Designing a minibinder against a tetratricopeptide repeat protein

The target is a tetratricopeptide repeat protein from Maritalea.

Target sequence: MKFIEKFNSSIRHLNKTDAFAFVDACAEQGDFPPERLGVYRFYVANRFDDYELARQIEQEYHKTYPDQFRRRYLSGGVAIALGNYVEAENHFLKLINYEEETGKFFSIDNALLFLAYIYKIRGDHELVKSTIGRIGDKTVSTWGTGDIPDLSLRDIAEYD

Starting binder: MLEEAKEILEKLENGEVKSQEELEKVAMEAISILEESPTKEIVEVAFKILKAMKELIESEQVKMLYNILQSIVEDYMDKLDN

Modelled complex:
Amino acid sequence: MKFIEKFNSSIRHLNKTDAFAFVDACAEQGDFPPERLGVYRFYVANRFDDYELARQIEQEYHKTYPDQFRRRYLSGGVAIALGNYVEAENHFLKLINYEEETGKFFSIDNALLFLAYIYKIRGDHELVKSTIGRIGDKTVSTWGTGDIPDLSLRDIAEYD
Amino acid sequence: MLEEAKEILEKLENGEVKSQEELEKVAMEAISILEESPTKEIVEVAFKILKAMKELIESEQVKMLYNILQSIVEDYMDKLDN
Repeated sequence: MKFIEKFNSSIRHLNKTDAFAFVDACAEQGDFPPERLGVYRFYVANRFDDYELARQIEQEYHKTYPDQFRRRYLSGGVAIALGNYVEAENHFLKLINYEEETGKFFSIDNALLFLAYIYKIRGDHELVKSTIGRIGDKTVSTWGTGDIPDLSLRDIAEYD
Repeated sequence: MLEEAKEILEKLENGEVKSQEELEKVAMEAISILEESPTKEIVEVAFKILKAMKELIESEQVKMLYNILQSIVEDYMDKLDN
């Protein structure tokens, strides 16, 4: 049975301690590539609203891989959950700038949507307008977990 | 592994995935394929799978799997660029 099948069936019944022990045991058994351990521990931390631990996991990732920016999508979401909107803004801007500079567009519209959300909370209507204007896929939406919001372009545009 | 990923995408695009339980299964299949064979071609198909799933998601469990799949695509895109 593949790791993700075991994880999906088990995570809904485990407490936080047992969920981490489960993921760590699966890593020890070789059930997924070793570099994926951090992201699965991140999702356990998020599952149990331990956003400070999730943030620490992301800080370790960025120290290990300083030139890899797409992970900042996860880091920005956790910063939102912690109410650290300046930190969240910084993560999303670094991701957006990376994809604009390289032309390798995968997460940019989702990151712009979260960035517009931050500007809406800040009350900066002109930045909200300019940020949503940069979104290419007008059907863009994101799904959060816990305190990370579900967003759509309509929600941001109509929140005013 | 590429053909398996394309079959998942085709099922989603053809409306053959009709329940949240089925959506969980295809999301888990896509995740497994990427963990085993993260080629550029498969990563690109997985990105299309993510787009096709968006309109179908209703349950928190599918949201979790969607977010996991998205993070895998993002991580491998960074690695393939190097």

All structures and binding changes here are computational predictions, not laboratory measurements.

1. Binder E24 (helix 2) bonds with target N8 and R12, while I68 (helix 4) rests against target I4, F7 and Y43. Do E24Q and I68L push affinity up or down from the baseline, here the starting binder? Result: Down, as predicted, so both are dropped. Q24 loses the salt bridge to target R12, and L68 trades target I4 and F7 for Y40. Leucine's different branching may fit this hydrophobic patch less well, though neither edit is isolated.

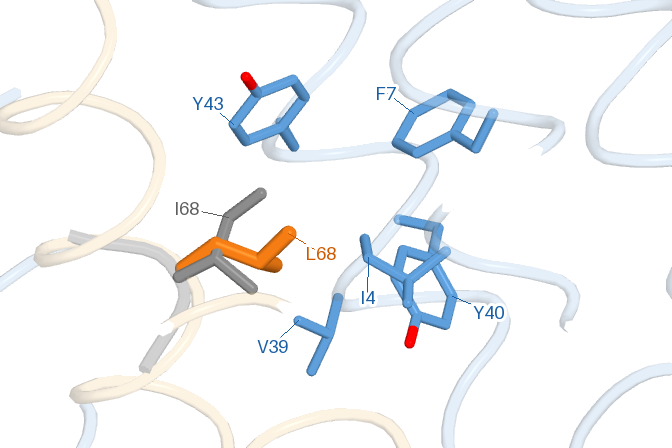
I68L with target I4, F7, Y40 and Y43, showing the old side chain in gray, the new in orange and target residues in blue. Each close-up shows one of several predicted models, with close polar atoms joined by dashes; the text goes by what most predictions agree on, which may be fewer bonds.

2. Binder I57 (a loop) touches target W143, and E74 (helix 4) meets target R70, Y73 and S107. How does a design with I57V and E74F compare with the baseline? Result: Predicted binding is similar, and the baseline stays. V57 still reaches the tryptophan, but F74 keeps only target R70. New hydrogen bonds from binder K54 and K63 may offset the losses.

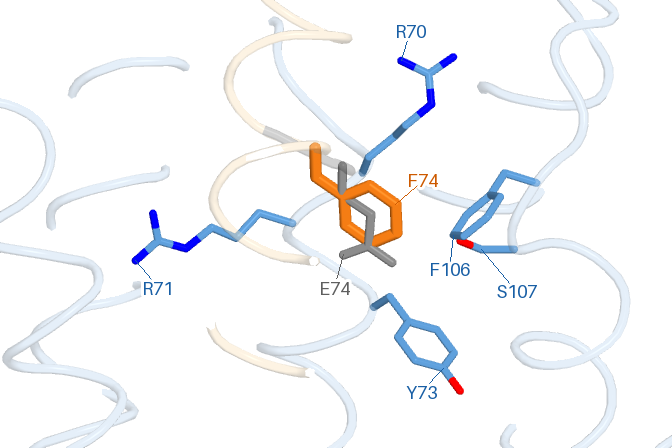
E74F with target R70, Y73 and S107.

3. Binder F47 (helix 3) lies against target F106, and D75 (helix 4) forms salt bridges with target R36 and R71. Would F47Y and D75E be worth keeping? Result: Not especially; modelled binding barely changes. Y47 preserves the aromatic contact, while E75 pairs with target R36 alone. Both edits conserve side-chain chemistry, which probably explains the tolerance.

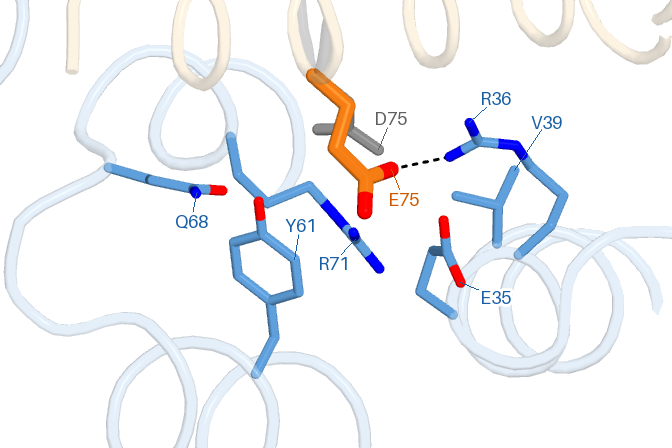
D75E with target R36, Y61 and R71.

4. Binder F47 touches target F106, while E74 contacts target R70 and Y73 and hydrogen-bonds to S107. Do F47E and E74A undermine the baseline? Result: No, predicted binding improves, and this design becomes the baseline. E47 keeps its contact, A74 touches target R70 and F106, and binder L50 and Q70 also reach that phenylalanine. Together, the edits may let helices 3 and 4 settle around its ring.

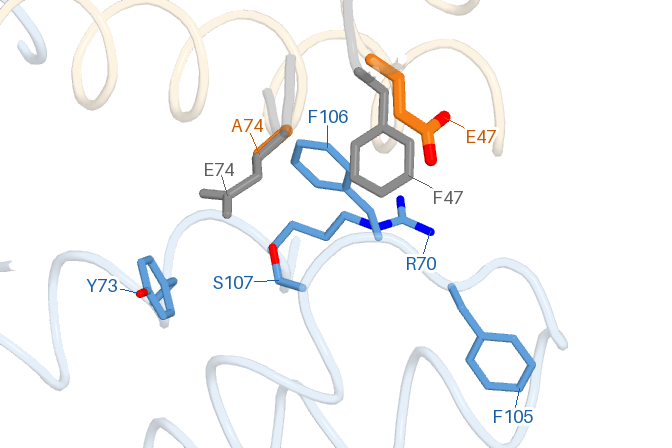
F47E and E74A with target R70, Y73 and F106.

5. On helix 2, binder E24 and E36 form salt bridges with target R12 and K2, respectively. What's the verdict on E24R and E36N? Result: Indifferent, with no real predicted change; neither is kept. R24 still hydrogen-bonds to target N8 but puts positive charge beside target R12, and N36 has no stable partner. Both salt bridges therefore seem dispensable.

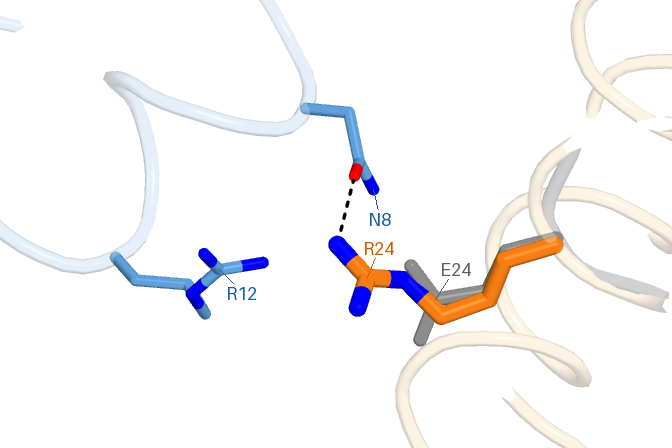
E24R with target N8 and R12.

6. Binder N67 (helix 4) contacts target Y43, and the terminal N82 grazes target D67 and Q68. Do N67Q and N82R leave binding better or worse? Result: Neither, by prediction, so the baseline stands. Q67 retains a hydrogen bond to target Y43 through its backbone, and R82 bonds to the backbone of target D67. Losses elsewhere, including binder D75's salt bridge to target R71, may cancel the gain.

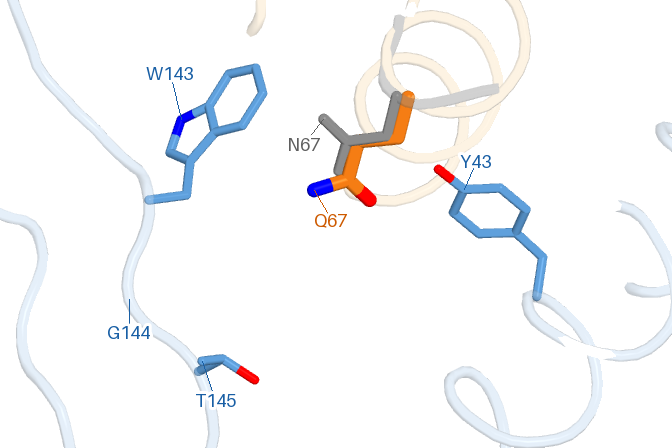
N67Q with target Y43 and W143.

7. On helix 4, binder Q61 contacts target N8 and R12, while Y76 brushes target P33, E35 and R36. Would you expect Q61H and Y76F to raise or lower affinity? Result: Predicted affinity holds level, and neither is adopted. H61 shifts its hydrogen bonding from target N8 to R12, and F76 leans on target R36, apparently an even exchange.

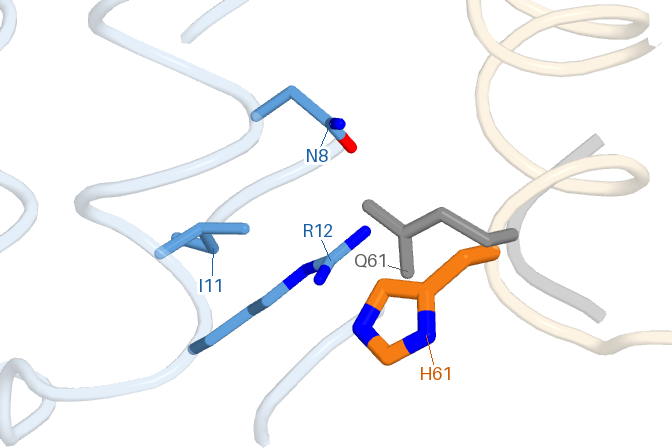
Q61H with target N8, I11 and R12.

8. Binder E36 pairs with target K2, and Q70 (helix 4) touches target F106. How does binding with E36R and Q70E compare with the baseline? Result: It is modelled as about equal, so nothing changes. R36 now faces a like charge, while E70 keeps the ring contact. The charge pairing with target K2 again appears to matter little.

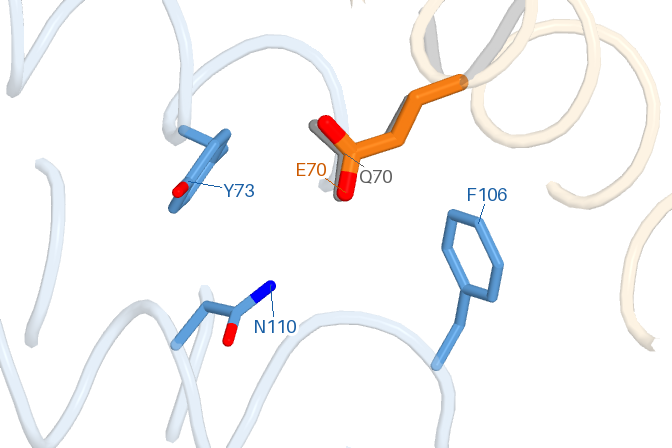
Q70E with target Y73, F106 and N110.

9. Binder M64 (helix 4) sits against target F7 and I11, while Y76 only skims target P33, E35 and R36. Are M64F and Y76E worth adopting? Result: Yes, computed binding improves, and both join the baseline. F64 extends its contacts to target Y43 and R47. E76, although near the acidic target E35, pairs with target R36 as binder D75 lets go of it. Broader aromatic packing, the new salt bridge or both could be responsible.

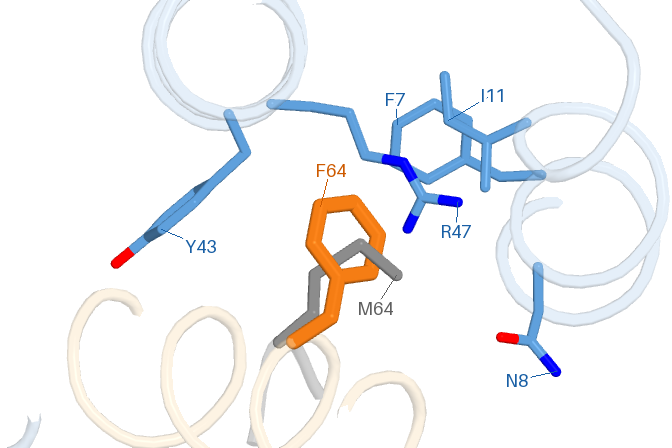
M64F with target F7, I11, Y43 and R47.

10. Binder E35 (helix 2) touches target P33 and hydrogen-bonds to Y40, while binder D75 pairs with target R71. Do E35R and D75P undermine the baseline? Result: Yes, predicted binding is far weaker, and both are discarded. No reliable bound arrangement emerges, so contacts cannot explain the drop. Proline lacks the backbone hydrogen that helices rely on and plausibly disrupts helix 4.

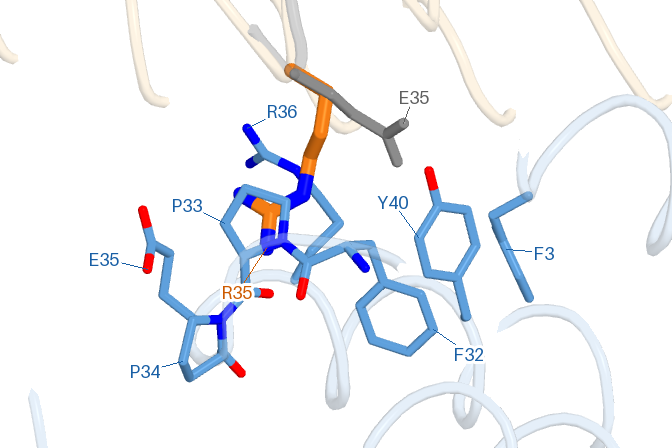
E35R, laid onto the earlier design's pose, with target P33, R36 and Y40.

11. Binder Q70 and V73, both on helix 4, touch target F106. What's the verdict on Q70W and V73A? Result: No real change is predicted, and the baseline remains. W70 spreads across target Y73, L74, F106 and S107, while A73 nearly loses contact. The larger ring may add little, or the smaller alanine may offset it.

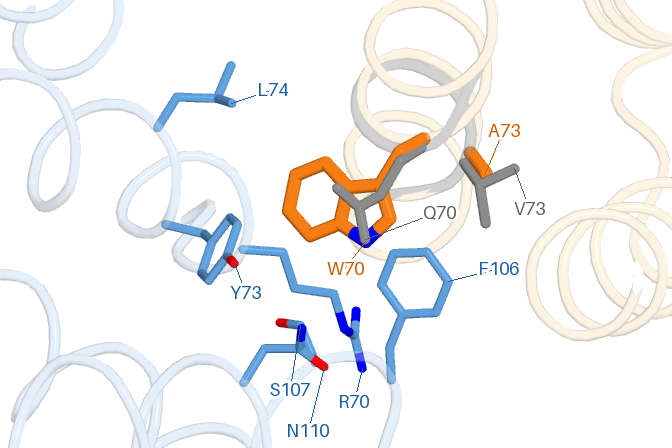
Q70W and V73A with target Y73, L74, F106 and S107.

12. Binder M28 (helix 2) covers target I4, E5 and N8, and D78 (helix 4) engages target Q68, F69 and R70. Is binding better or worse with M28F and D78Y? Result: It looks about equal in the prediction; neither is kept. F28 has the same partners, while Y78 turns to target D67 and Q68, giving up a salt bridge to R70. Binder D75 regains target R36, perhaps compensating.

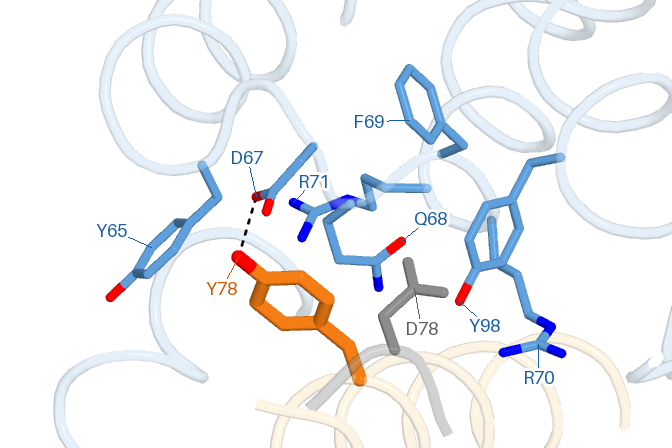
D78Y with target D67, Q68 and R70.

13. On helix 4, binder S71 touches and hydrogen-bonds to target Y43, and A74 meets target R70 and F106. Do S71T and A74M push affinity up or down? Result: Up, by prediction, making this the baseline. T71 keeps the hydrogen bond and adds target V39, R71 and L74, while M74 adds target Y73. Threonine's extra methyl and methionine's flexible chain probably fill spare room, though their separate contributions are unknown.

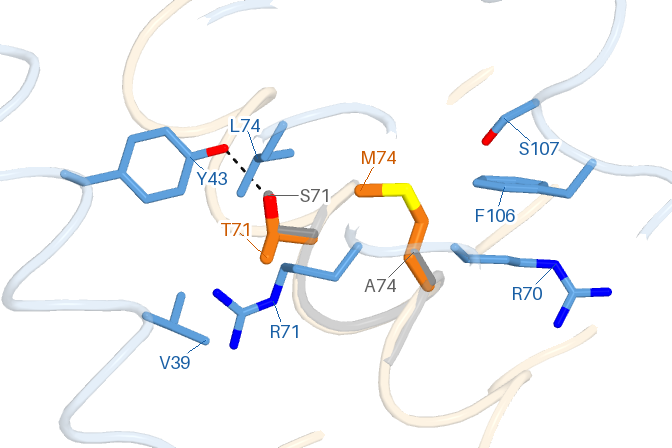
S71T and A74M with target V39, Y43, R70, L74 and F106.

14. Binder F64 contacts target F7, I11, Y43 and R47, and binder Q70 touches target F106. How does a design with F64M and Q70W compare with the baseline? Result: It is expected to bind similarly and is set aside. M64 keeps only target F7 and I11, while W70 adds target Y73, S107 and N110. A loss and a gain may balance, or both may be small.

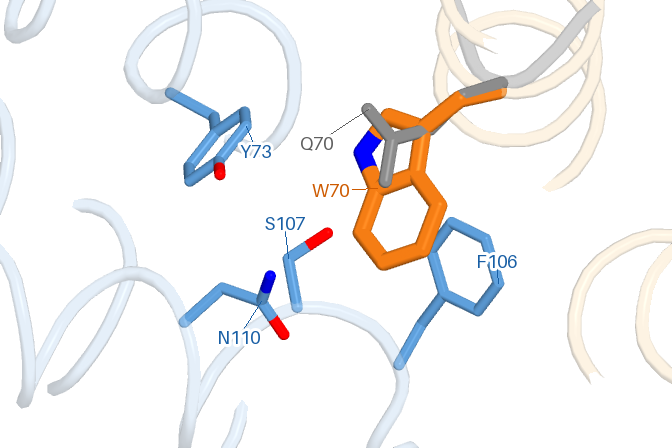
Q70W with target Y73, F106, S107 and N110.

15. Binder E35 bonds with target R36 and Y40, while N82 lightly touches target D67 and Q68. Would E35R and N82Q be worth keeping? Result: Not especially; predicted binding hardly moves. R35 reaches target P33 and the backbone of D31, and Q82 bonds to the backbone of target D67. Arginine's acceptability here points to D75P as the likelier problem in design 10.

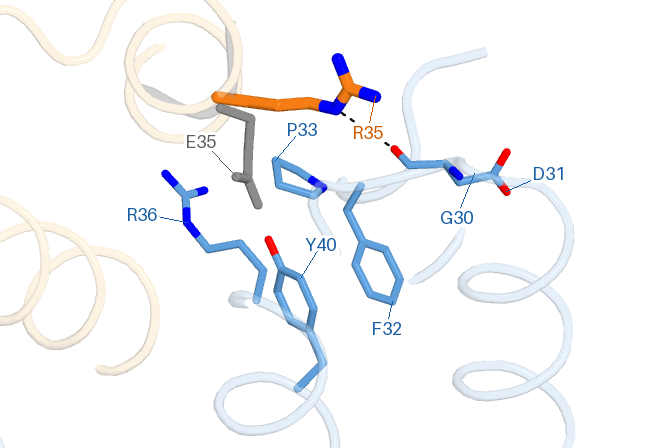
E35R with target D31, P33, R36 and Y40.

16. On helix 4, binder N67 contacts target Y43, and M77 lies against target R70 and F106. Do N67V and M77Y undermine the baseline? Result: Yes, modelled binding weakens, so both are dropped. Both positions keep their partners and V67 adds target W143, though binder Q61 loses its hydrogen bond to target R47. These contacts do not clearly explain the decline.

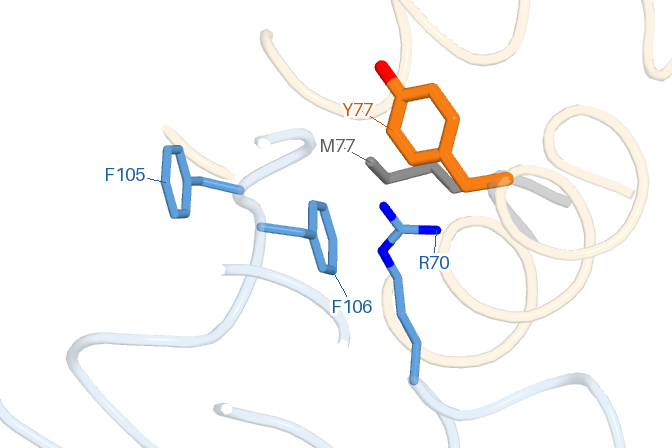
M77Y with target R70, F105 and F106.

17. Binder E24 bonds with target N8 and R12, and binder Q61 meets target N8, R12 and R47. What's the verdict on E24T and Q61H? Result: Indifferent, as computed; the baseline stays. T24 scarcely reaches target N8, while H61 hydrogen-bonds to target N8 and R12. Losing E24 is again tolerated, suggesting that I68L was the costlier edit in design 1.

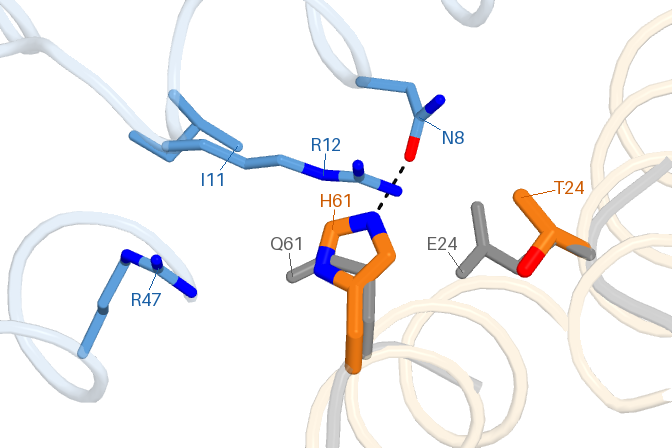
E24T and Q61H with target N8, R12 and R47.

18. Binder E35 bonds with target R36 and Y40, and E47 rests on target F106. Do E35G and E47D leave binding better or worse? Result: Neither, in the prediction, and they are not adopted. G35 merely brushes target P33, while the shorter D47 still reaches target F106. The side chain at binder position 35 appears to contribute little.

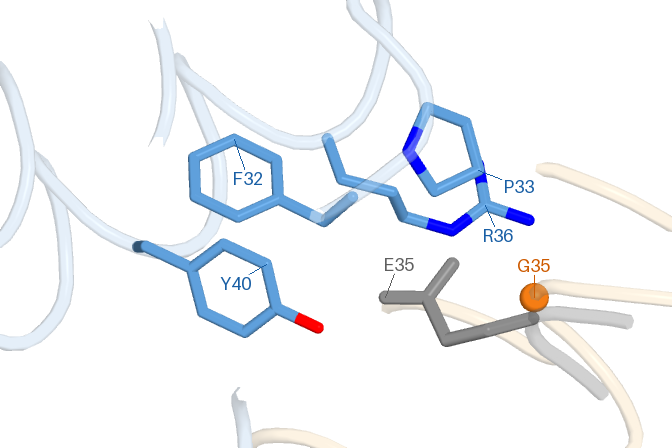
E35G with target P33, R36 and Y40.

The best overall is design 13, carrying F47E, M64F, S71T, E74M (by way of alanine) and Y76E. It is predicted to bind far better than the starting binder, with a confidently modelled interface.

Final binder: MLEEAKEILEKLENGEVKSQEELEKVAMEAISILEESPTKEIVEVAEKILKAMKELIESEQVKFLYNILQTIVMDEMDKLDN

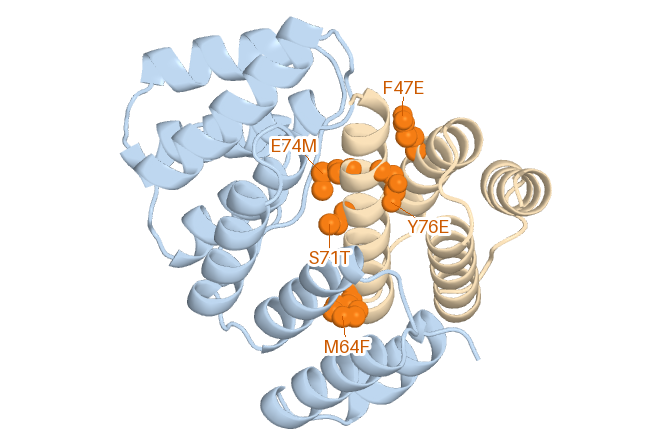
The final complex, with the target in pale blue, the binder in pale orange and side chains that differ from the start as orange spheres.

The predictions favor an intact helix 4 with well-fitted, largely nonpolar side chains at its center. Binder F64 and I68 cover target F7 and Y43, T71 combines packing with a hydrogen bond to target Y43, and the flexible M74 and M77 lie against target R70 and F106. Helix 3 helps surround target F106, with no apparent need for an aromatic at binder position 47. Farther along helix 4, acidic D75, E76, D78 and D81 complement target R71, R36, R70 and K104. Because edits came in pairs, individual preferences remain inferences.

Binder positions 24, 35, 36, 61, 70 and 82 tolerate varied side chains, and extra contacts alone do not ensure better predicted binding. The predictions argue most strongly against proline within helix 4, and also caution against leucine at 68 and the combination of valine at 67 with tyrosine at 77.